# An antibody Fv against an Aneurinibacillus MerR family regulator

The target is a MerR family transcriptional regulator from *Aneurinibacillus aneurinilyticus*.

Target sequence: MHTYTAKQITDILQSEGQNINLRTVRYCTQIGILPPLELVGNKRVYTDHHLYYIRAVLTLAKTGESLASIQEKLQSLSLEAIKKISEQMPLYHSERVLENQTHKISED

Starting heavy (HC) and light (LC) chains, each numbered sequentially: VH: EVQLLESGPELVRLGASVKVSCKASGYTSGVNIYYWVKQSHGKSLEWIGYILDMNGRTSYNQKFKGKATLTVDKSSSTAFMHLNSLTSEDSAVYYCARAVGSLYDPGIMTYWGQGTSVTVSS VL: DIVMTQAAPSVPVTPGESVSISCRSSKSLDDDGGPPDLYWFLQRPGQSPQLLIYRVSNRYSGVPDRFSGSGSGTAFTLRISKVEAEDVGVYYCMQDDDGTYTFGGGTKLDVK

Modelled complex:
Amino acid sequence: MHTYTAKQITDILQSEGQNINLRTVRYCTQIGILPPLELVGNKRVYTDHHLYYIRAVLTLAKTGESLASIQEKLQSLSLEAIKKISEQMPLYHSERVLENQTHKISED
Amino acid sequence: EVQLLESGPELVRLGASVKVSCKASGYTSGVNIYYWVKQSHGKSLEWIGYILDMNGRTSYNQKFKGKATLTVDKSSSTAFMHLNSLTSEDSAVYYCARAVGSLYDPGIMTYWGQGTSVTVSS
Amino acid sequence: DIVMTQAAPSVPVTPGESVSISCRSSKSLDDDGGPPDLYWFLQRPGQSPQLLIYRVSNRYSGVPDRFSGSGSGTAFTLRISKVEAEDVGVYYCMQDDDGTYTFGGGTKLDVK
């Protein structure tokens, strides 16, 4: 399990092409959408689990979903499910967000 | 527009407690953060803490831990601040402020209540 | 905590003149996340504070163009060009350090 500062998290996400900054990472922590930070010695640090959560938040937010709805969804999911969302775009076949709903309608 | 209406002035005794309310109207979507700010007469502003309506998460200025307790009732759009063990140093105007924010544009103390005067007397 | 200092407790000004209000932090507010989290508020007499400038230089909605902010590191400035009588009040800078907020002592703009 790797540990990170908020800046290191930001650098990783930016290297992956995300248009976010340190403020976004701190905001996610501030609003409690991530798991509690872990205490290593006297420092609060992010872990790989936090990185999975932030990636999942960013992925789901691109679909227009509210942060409150995203939080509820993540609280109901296993870490494996969250990790899966974090690894792919779009992770859950975005029928509700993309034109998949219209695709079903066009079958007539 | 969002409007914040705070509860009325309080005259309280040394050692007593007080609870100030902050009711929001003109509700908007998003994550709502309620801030509390103290202003002693003729002095600057001090941040006390904040609370989120989304999940009840709080954060406090270390100076006010043990002094202030923040709660929120999302169904009534009302934030509360409870101050305990009052001393003359607690006499001040207390403001609530509210932010509405998103991932890419986190808000800050945009909307302010009218202030609640708390006077602690012996 | 980061101490915010506004060295001038008051500044007299005549309407139509321009004025600058300074704010200094005890530690650099620079970070790699874009503009520092430095804010300016106005508190008019008998009123609540109101947001003017966020993140150094961004005017909040409805704030006139005559208000501008600048700065980096430990030094920040609010400039008011062509001051109007309604600009009277106390101006506060504020910083946000990872969810911990501190205000400057305020600078009263005494508009004649």

All structures here are computed, and every outcome reflects a predicted interface score, not a measured affinity.

## The light chain and the target's arginines

The first variant is LC Asp37His/Asp98Met. LC Asp37 forms salt bridges with target Arg23 and Arg26, and LC Asp98 rests against Arg26. The variant scores below the starting design, which remains the reference. The methionine still meets Arg26, but the histidine only grazes Arg23, while HC Tyr104 and LC Asp31 lose their packing on target Ile20 and Leu22, respectively. Removing negative charge beside the arginines is a likely cause.

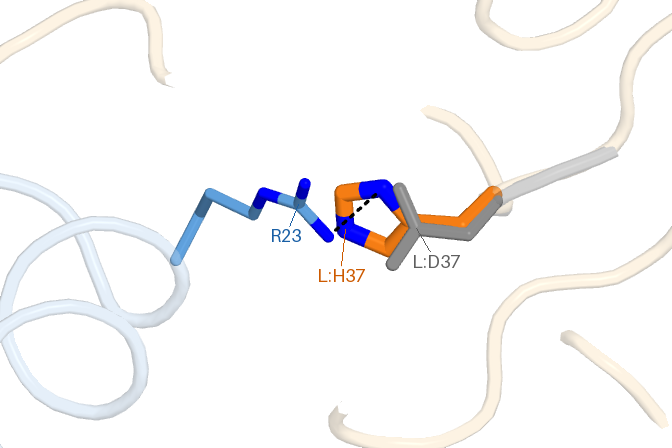
LC Asp37His near target Arg23, with the old binder overlaid on the new pose; close-ups show old side chains in gray, new ones in orange and target residues in blue. In every panel, a dashed line is a polar contact in that particular model; the discussion ignores those that don't recur across predictions.

HC Pro106Leu joins LC Asp32Gln/Gly33Asp/Asp37Glu. The proline lies against target Arg23 and Tyr27, and LC Asp32 against target Lys7. LC Gly33 hydrogen-bonds to Arg23 through its backbone, and LC Asp37 pairs with both arginines. The combination is predicted to be strongly deleterious. No reliable pose emerges, and the cost cannot be assigned to any one mutation.

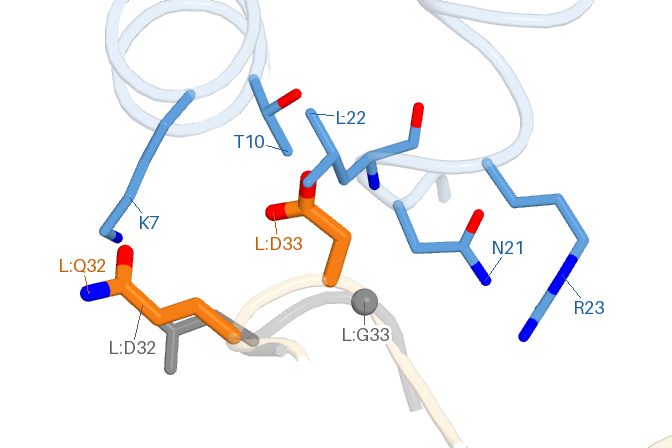
LC Asp32Gln/Gly33Asp near target Lys7, Leu22 and Arg23, overlaid on the reference pose.

HC Arg57Lys and LC Asp37Glu both conserve charge. HC Arg57 hydrogen-bonds to the backbone of target Thr29 and Gln30 and touches Ile31 and Gly32, while LC Asp37 holds its salt bridges. Together they are predicted to be neutral, and the reference is unchanged. The lysine keeps the Gln30 bond and Gly32 contact, and the glutamate keeps the Arg23 bridge, suggesting that the lost contacts are dispensable.

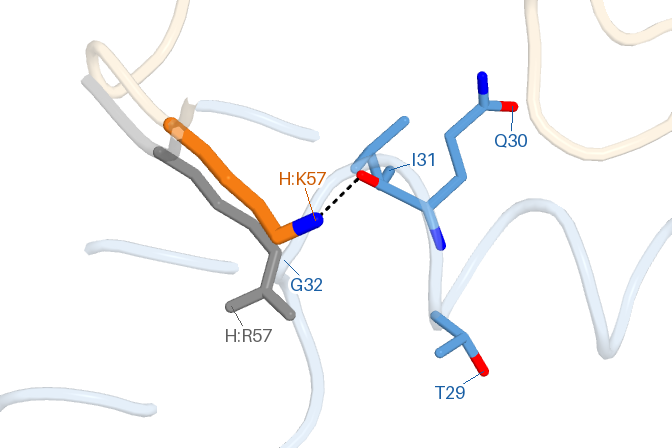
HC Arg57Lys beside target Thr29, Gln30, Ile31 and Gly32.

## The heavy chain loops and neighboring CDR-L1

The next variant combines HC Tyr35Leu/Tyr50Gly/Leu103Phe with LC Asp31Tyr. HC Tyr50 packs against target Gln30, which HC Tyr35 just reaches. HC Leu103 sits among target Thr24, Val57 and Leu67, its backbone bonded to Thr24. LC Asp31 touches target Leu22 and forms a salt bridge with Arg26. This variant scores far below the reference and has no dependable pose. Lost packing, crowding and lost charge could all contribute.

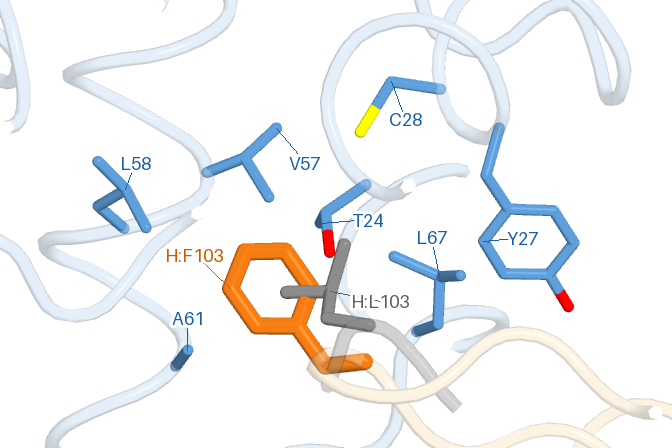
HC Leu103Phe among target Thr24, Tyr27, Val57, Leu58 and Leu67.

HC Tyr50Phe/Asn55Gly alters the tyrosine against target Gln30 and an asparagine that bonds to the backbone of target Ile31 and contacts Gln71. The predicted effect is strongly deleterious. The complex cannot be modelled with confidence, but both mutations remove hydrogen-bonding groups, so CDR-H2 may depend on polar side chains here.

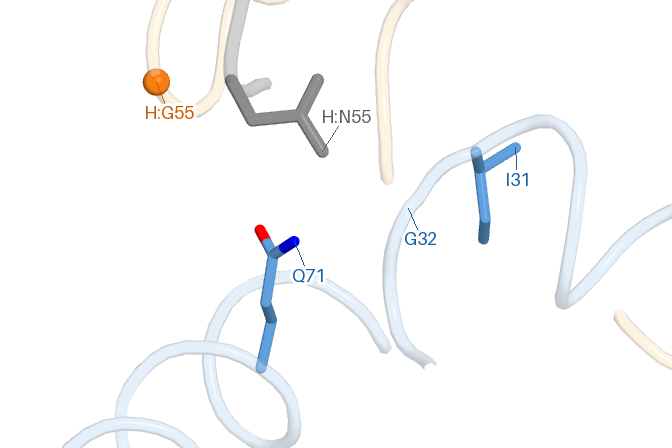
HC Asn55Gly near target Ile31, Gly32 and Gln71.

HC Val31Leu and LC Gly33Met enlarge a valine touching target Leu67 and the glycine whose backbone binds target Arg23. The pair falls far below the reference in score, leaving the pose uncertain. Both variants that replace this glycine fare badly, perhaps because the loop needs its conformational freedom, though neither changes it alone.

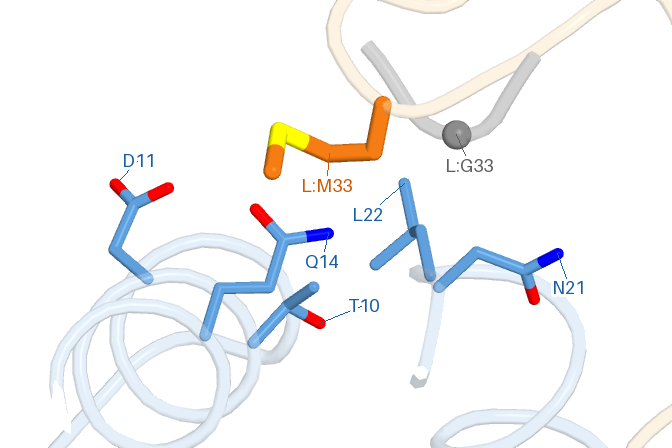
LC Gly33Met near target Thr10, Gln14, Asn21 and Leu22.

HC Leu103Tyr changes only the leucine nestled against target Thr24, Val57 and Leu67. On its own, it is predicted to be strongly deleterious. There is no trustworthy pose to inspect, but the earlier phenylalanine variant also scores poorly, suggesting that this largely hydrophobic site suits a branched aliphatic side chain better than a bulky ring.

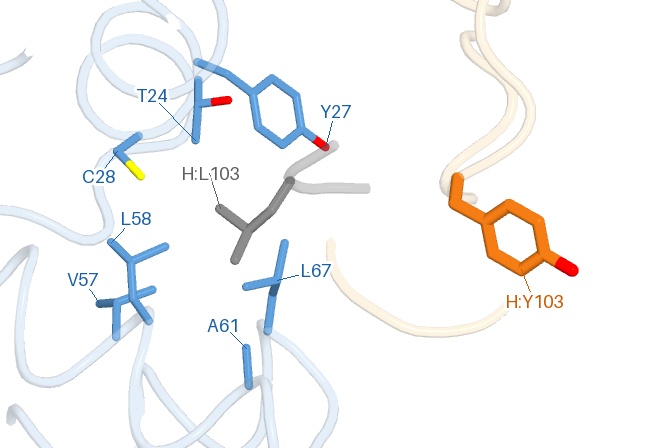
HC Leu103Tyr among target Thr24, Val57, Leu58 and Leu67, overlaid on the reference pose.

HC Ser29Phe accompanies LC Asp31Asn/Gly34Glu/Asp37Glu. The serine has no stable target contact, and LC Gly34 only brushes target Arg23. LC Asp31 engages target Leu22 and Arg26, and LC Asp37 both arginines. The variant scores above the reference and replaces it, carrying all four mutations forward.

LC Asn31 now hydrogen-bonds to Arg26, LC Glu37 bridges to Arg23, and HC Phe29 makes no lasting contact. LC Glu34 packs against target Leu22 and bonds to its backbone. This added contact may explain the gain, although no variant isolates it.

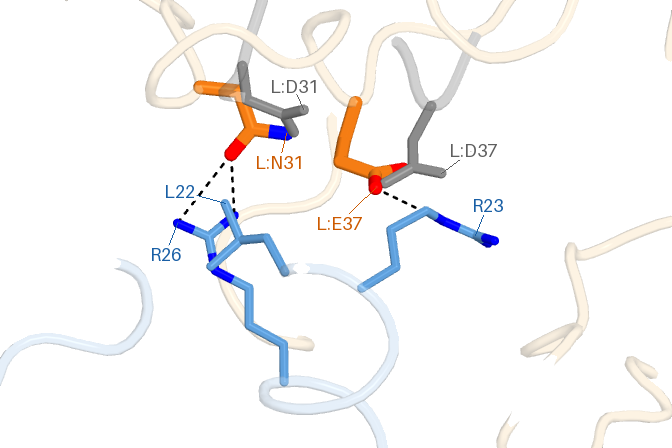
LC Asp31Asn/Asp37Glu with target Leu22, Arg23 and Arg26.

## CDR-H3 beside target Ile20, Arg23 and Tyr27

HC Tyr104Arg replaces a ring lying against target Asn19 and Ile20. The score is essentially unchanged, and the reference keeps its tyrosine. The arginine finds no steady partner, while the backbone of HC Gly107 gains a hydrogen bond to target Arg23. Either the ring contributes little or the new bond compensates.

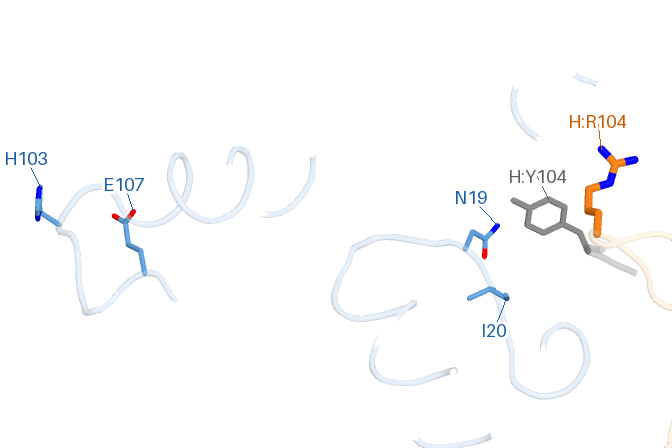
HC Tyr104Arg with target Asn19, Ile20, His103 and Glu107.

HC Pro106Leu now appears alone. In this reference, the proline packs against target Arg23 and Tyr27 and accepts a backbone hydrogen bond from Arg23. The variant scores far below the reference. Leucine preserves the packing, but that bond disappears, as does the one between HC Leu103 and target Thr24. Proline's ring restricts the backbone and probably holds CDR-H3 in a favorable shape.

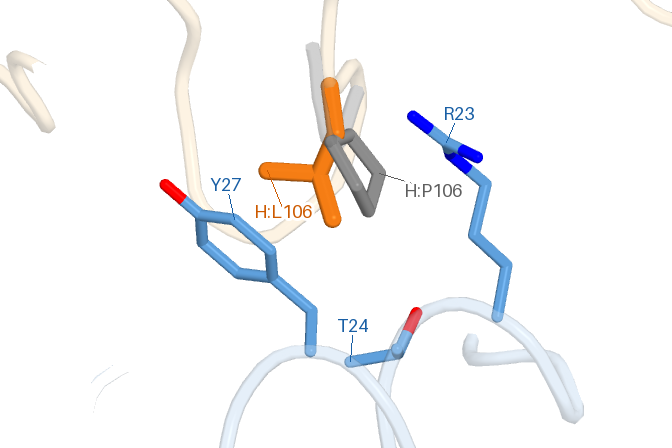
HC Pro106Leu beside target Arg23, Thr24 and Tyr27.

HC Pro106Arg/Gly107Tyr replaces the same proline and a glycine that skims target Arg23 and Tyr27. The pair is predicted to be deleterious. HC Arg106 keeps the packing and backbone bond but brings positive charge close to Arg23. HC Tyr107 makes no stable contact, and HC Tyr104 leaves target Ile20. Repulsion and an altered loop shape are plausible causes.

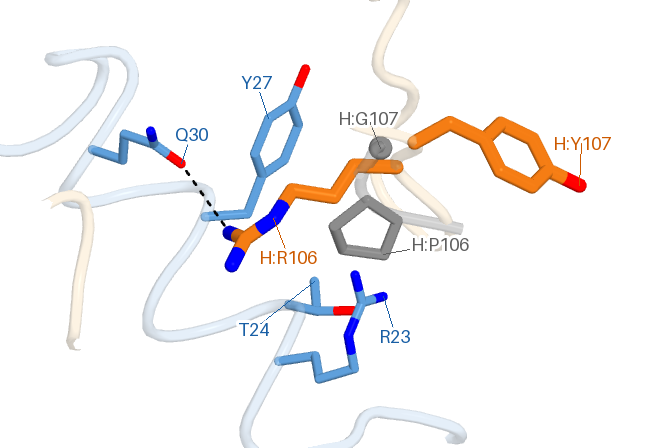
HC Pro106Arg/Gly107Tyr near target Arg23, Thr24, Tyr27 and Gln30.

## CDR-H2 and the loops around it

In HC Arg57Tyr/Thr110Glu, the original arginine bonds to the backbone of target Gln30 and touches Ile31 and Gly32, whereas the threonine has no steady contact. This pair is predicted to be beneficial and becomes the reference. HC Tyr57 keeps the packing but gives up the bond. HC Tyr50 now bonds to the Gln30 backbone, and HC Tyr35 also gains a hydrogen bond to Gln30. The new ring may help seat these tyrosines, though HC Glu110 could act indirectly despite lacking stable target contacts.

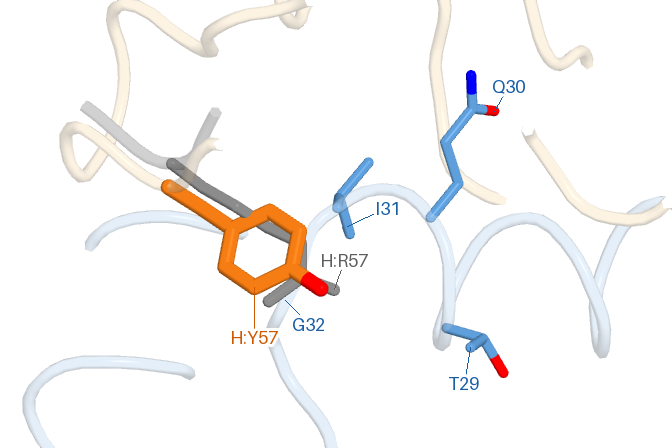
HC Arg57Tyr beside target Thr29, Gln30, Ile31 and Gly32.

LC Glu34Arg reverses the charge of a residue resting on target Leu22. The prediction is strongly deleterious, and no convincing pose remains. Arginine is longer than glutamate and would probably be repelled by nearby target Arg23.

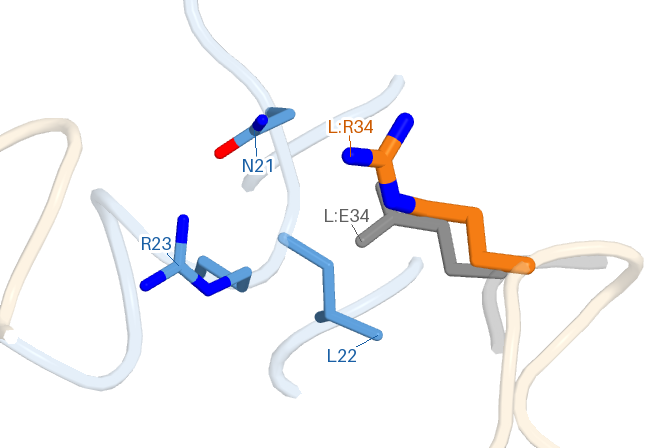
LC Glu34Arg near target Asn21, Leu22 and Arg23, overlaid on the reference pose.

HC Leu52Val shortens a side chain that packs against target Ile31. Scoring above the reference, this variant takes its place. Valine still touches Ile31, and its neighbors gain contacts: HC Met54 with target Gln71, HC Asn55 with the target Gly32 backbone, and HC Tyr57 with target Gln30. The smaller residue seems to let CDR-H2 settle closer.

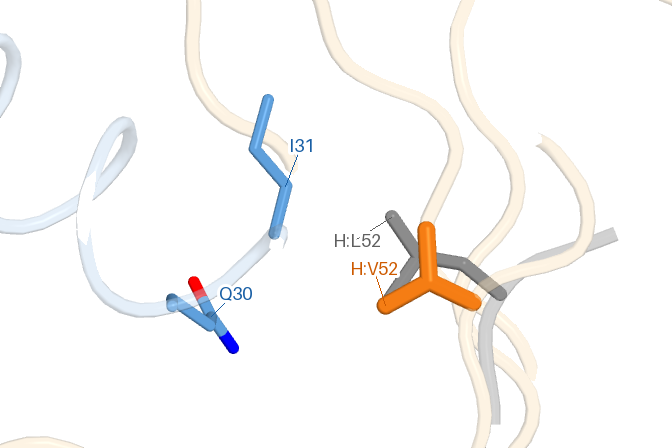
HC Leu52Val next to target Gln30 and Ile31.

HC Ser102Trp/Pro106Phe is combined with LC Asn31Leu/Asp98Trp. The serine lightly touches target Tyr27 and Leu67, and the proline holds Arg23 and Tyr27. LC Asn31 bonds to target Arg26, while LC Asp98 grazes Arg26 and Arg44. The variant scores below the reference and is set aside.

The pose shifts, with LC Trp98 spreading over target Ala6, Arg26, Arg44 and Tyr46. LC Tyr39 and Asp96 gain hydrogen bonds to target Arg23 and Arg26, respectively. HC Phe106 keeps the proline's contacts, and HC Trp102 adds little. However, LC Leu31 cannot bond to Arg26, HC Ile33 and Tyr35 release target Gln30, and HC Gly101 loses its bond to Tyr27. The new contacts apparently do not repay these losses.

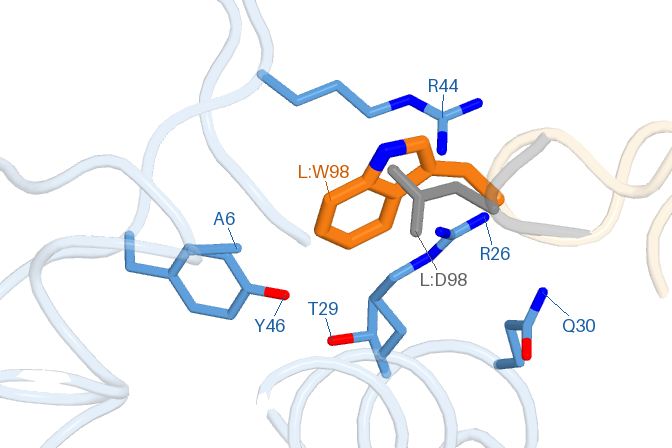
LC Asp98Trp near target Ala6, Arg26, Arg44 and Tyr46, with the old binder overlaid on the new pose.

## The assembled interface

The best design carries HC Ser29Phe/Leu52Val/Arg57Tyr/Thr110Glu and LC Asp31Asn/Gly34Glu/Asp37Glu. It scores far above the start, with a confidently predicted interface.

Its sequences: VH: EVQLLESGPELVRLGASVKVSCKASGYTFGVNIYYWVKQSHGKSLEWIGYIVDMNGYTSYNQKFKGKATLTVDKSSSTAFMHLNSLTSEDSAVYYCARAVGSLYDPGIMEYWGQGTSVTVSS VL: DIVMTQAAPSVPVTPGESVSISCRSSKSLDNDGEPPELYWFLQRPGQSPQLLIYRVSNRYSGVPDRFSGSGSGTAFTLRISKVEAEDVGVYYCMQDDDGTYTFGGGTKLDVK

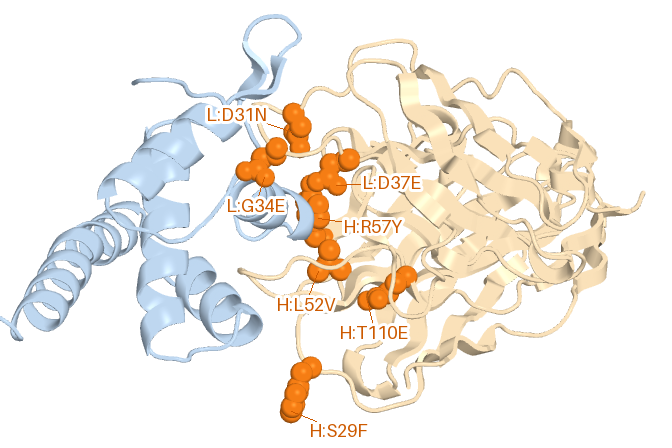
The final complex, with the target in pale blue, the binder in pale orange and mutated side chains as orange spheres.

Around target Leu22, Arg23 and Arg26, the predictions favor an acidic, polar CDR-L1, with a carboxylate at LC 37, a hydrogen-bonding residue at LC 31 and glutamate at LC 34. In CDR-H3, they favor HC Leu103 against target Thr24, Val57, Leu58 and Leu67, and HC Pro106 against Arg23 and Tyr27. Around target Gln30, Ile31, Gly32 and Gln71, they favor tyrosines at HC 35, 50 and 57, a compact valine at HC 52 and polar HC Asn55.

They disfavor an aromatic ring at HC 103, replacing HC Pro106 and adding positive side chains near target Arg23. With less certainty, they also argue against replacing LC Gly33 or stripping polar groups from CDR-H2.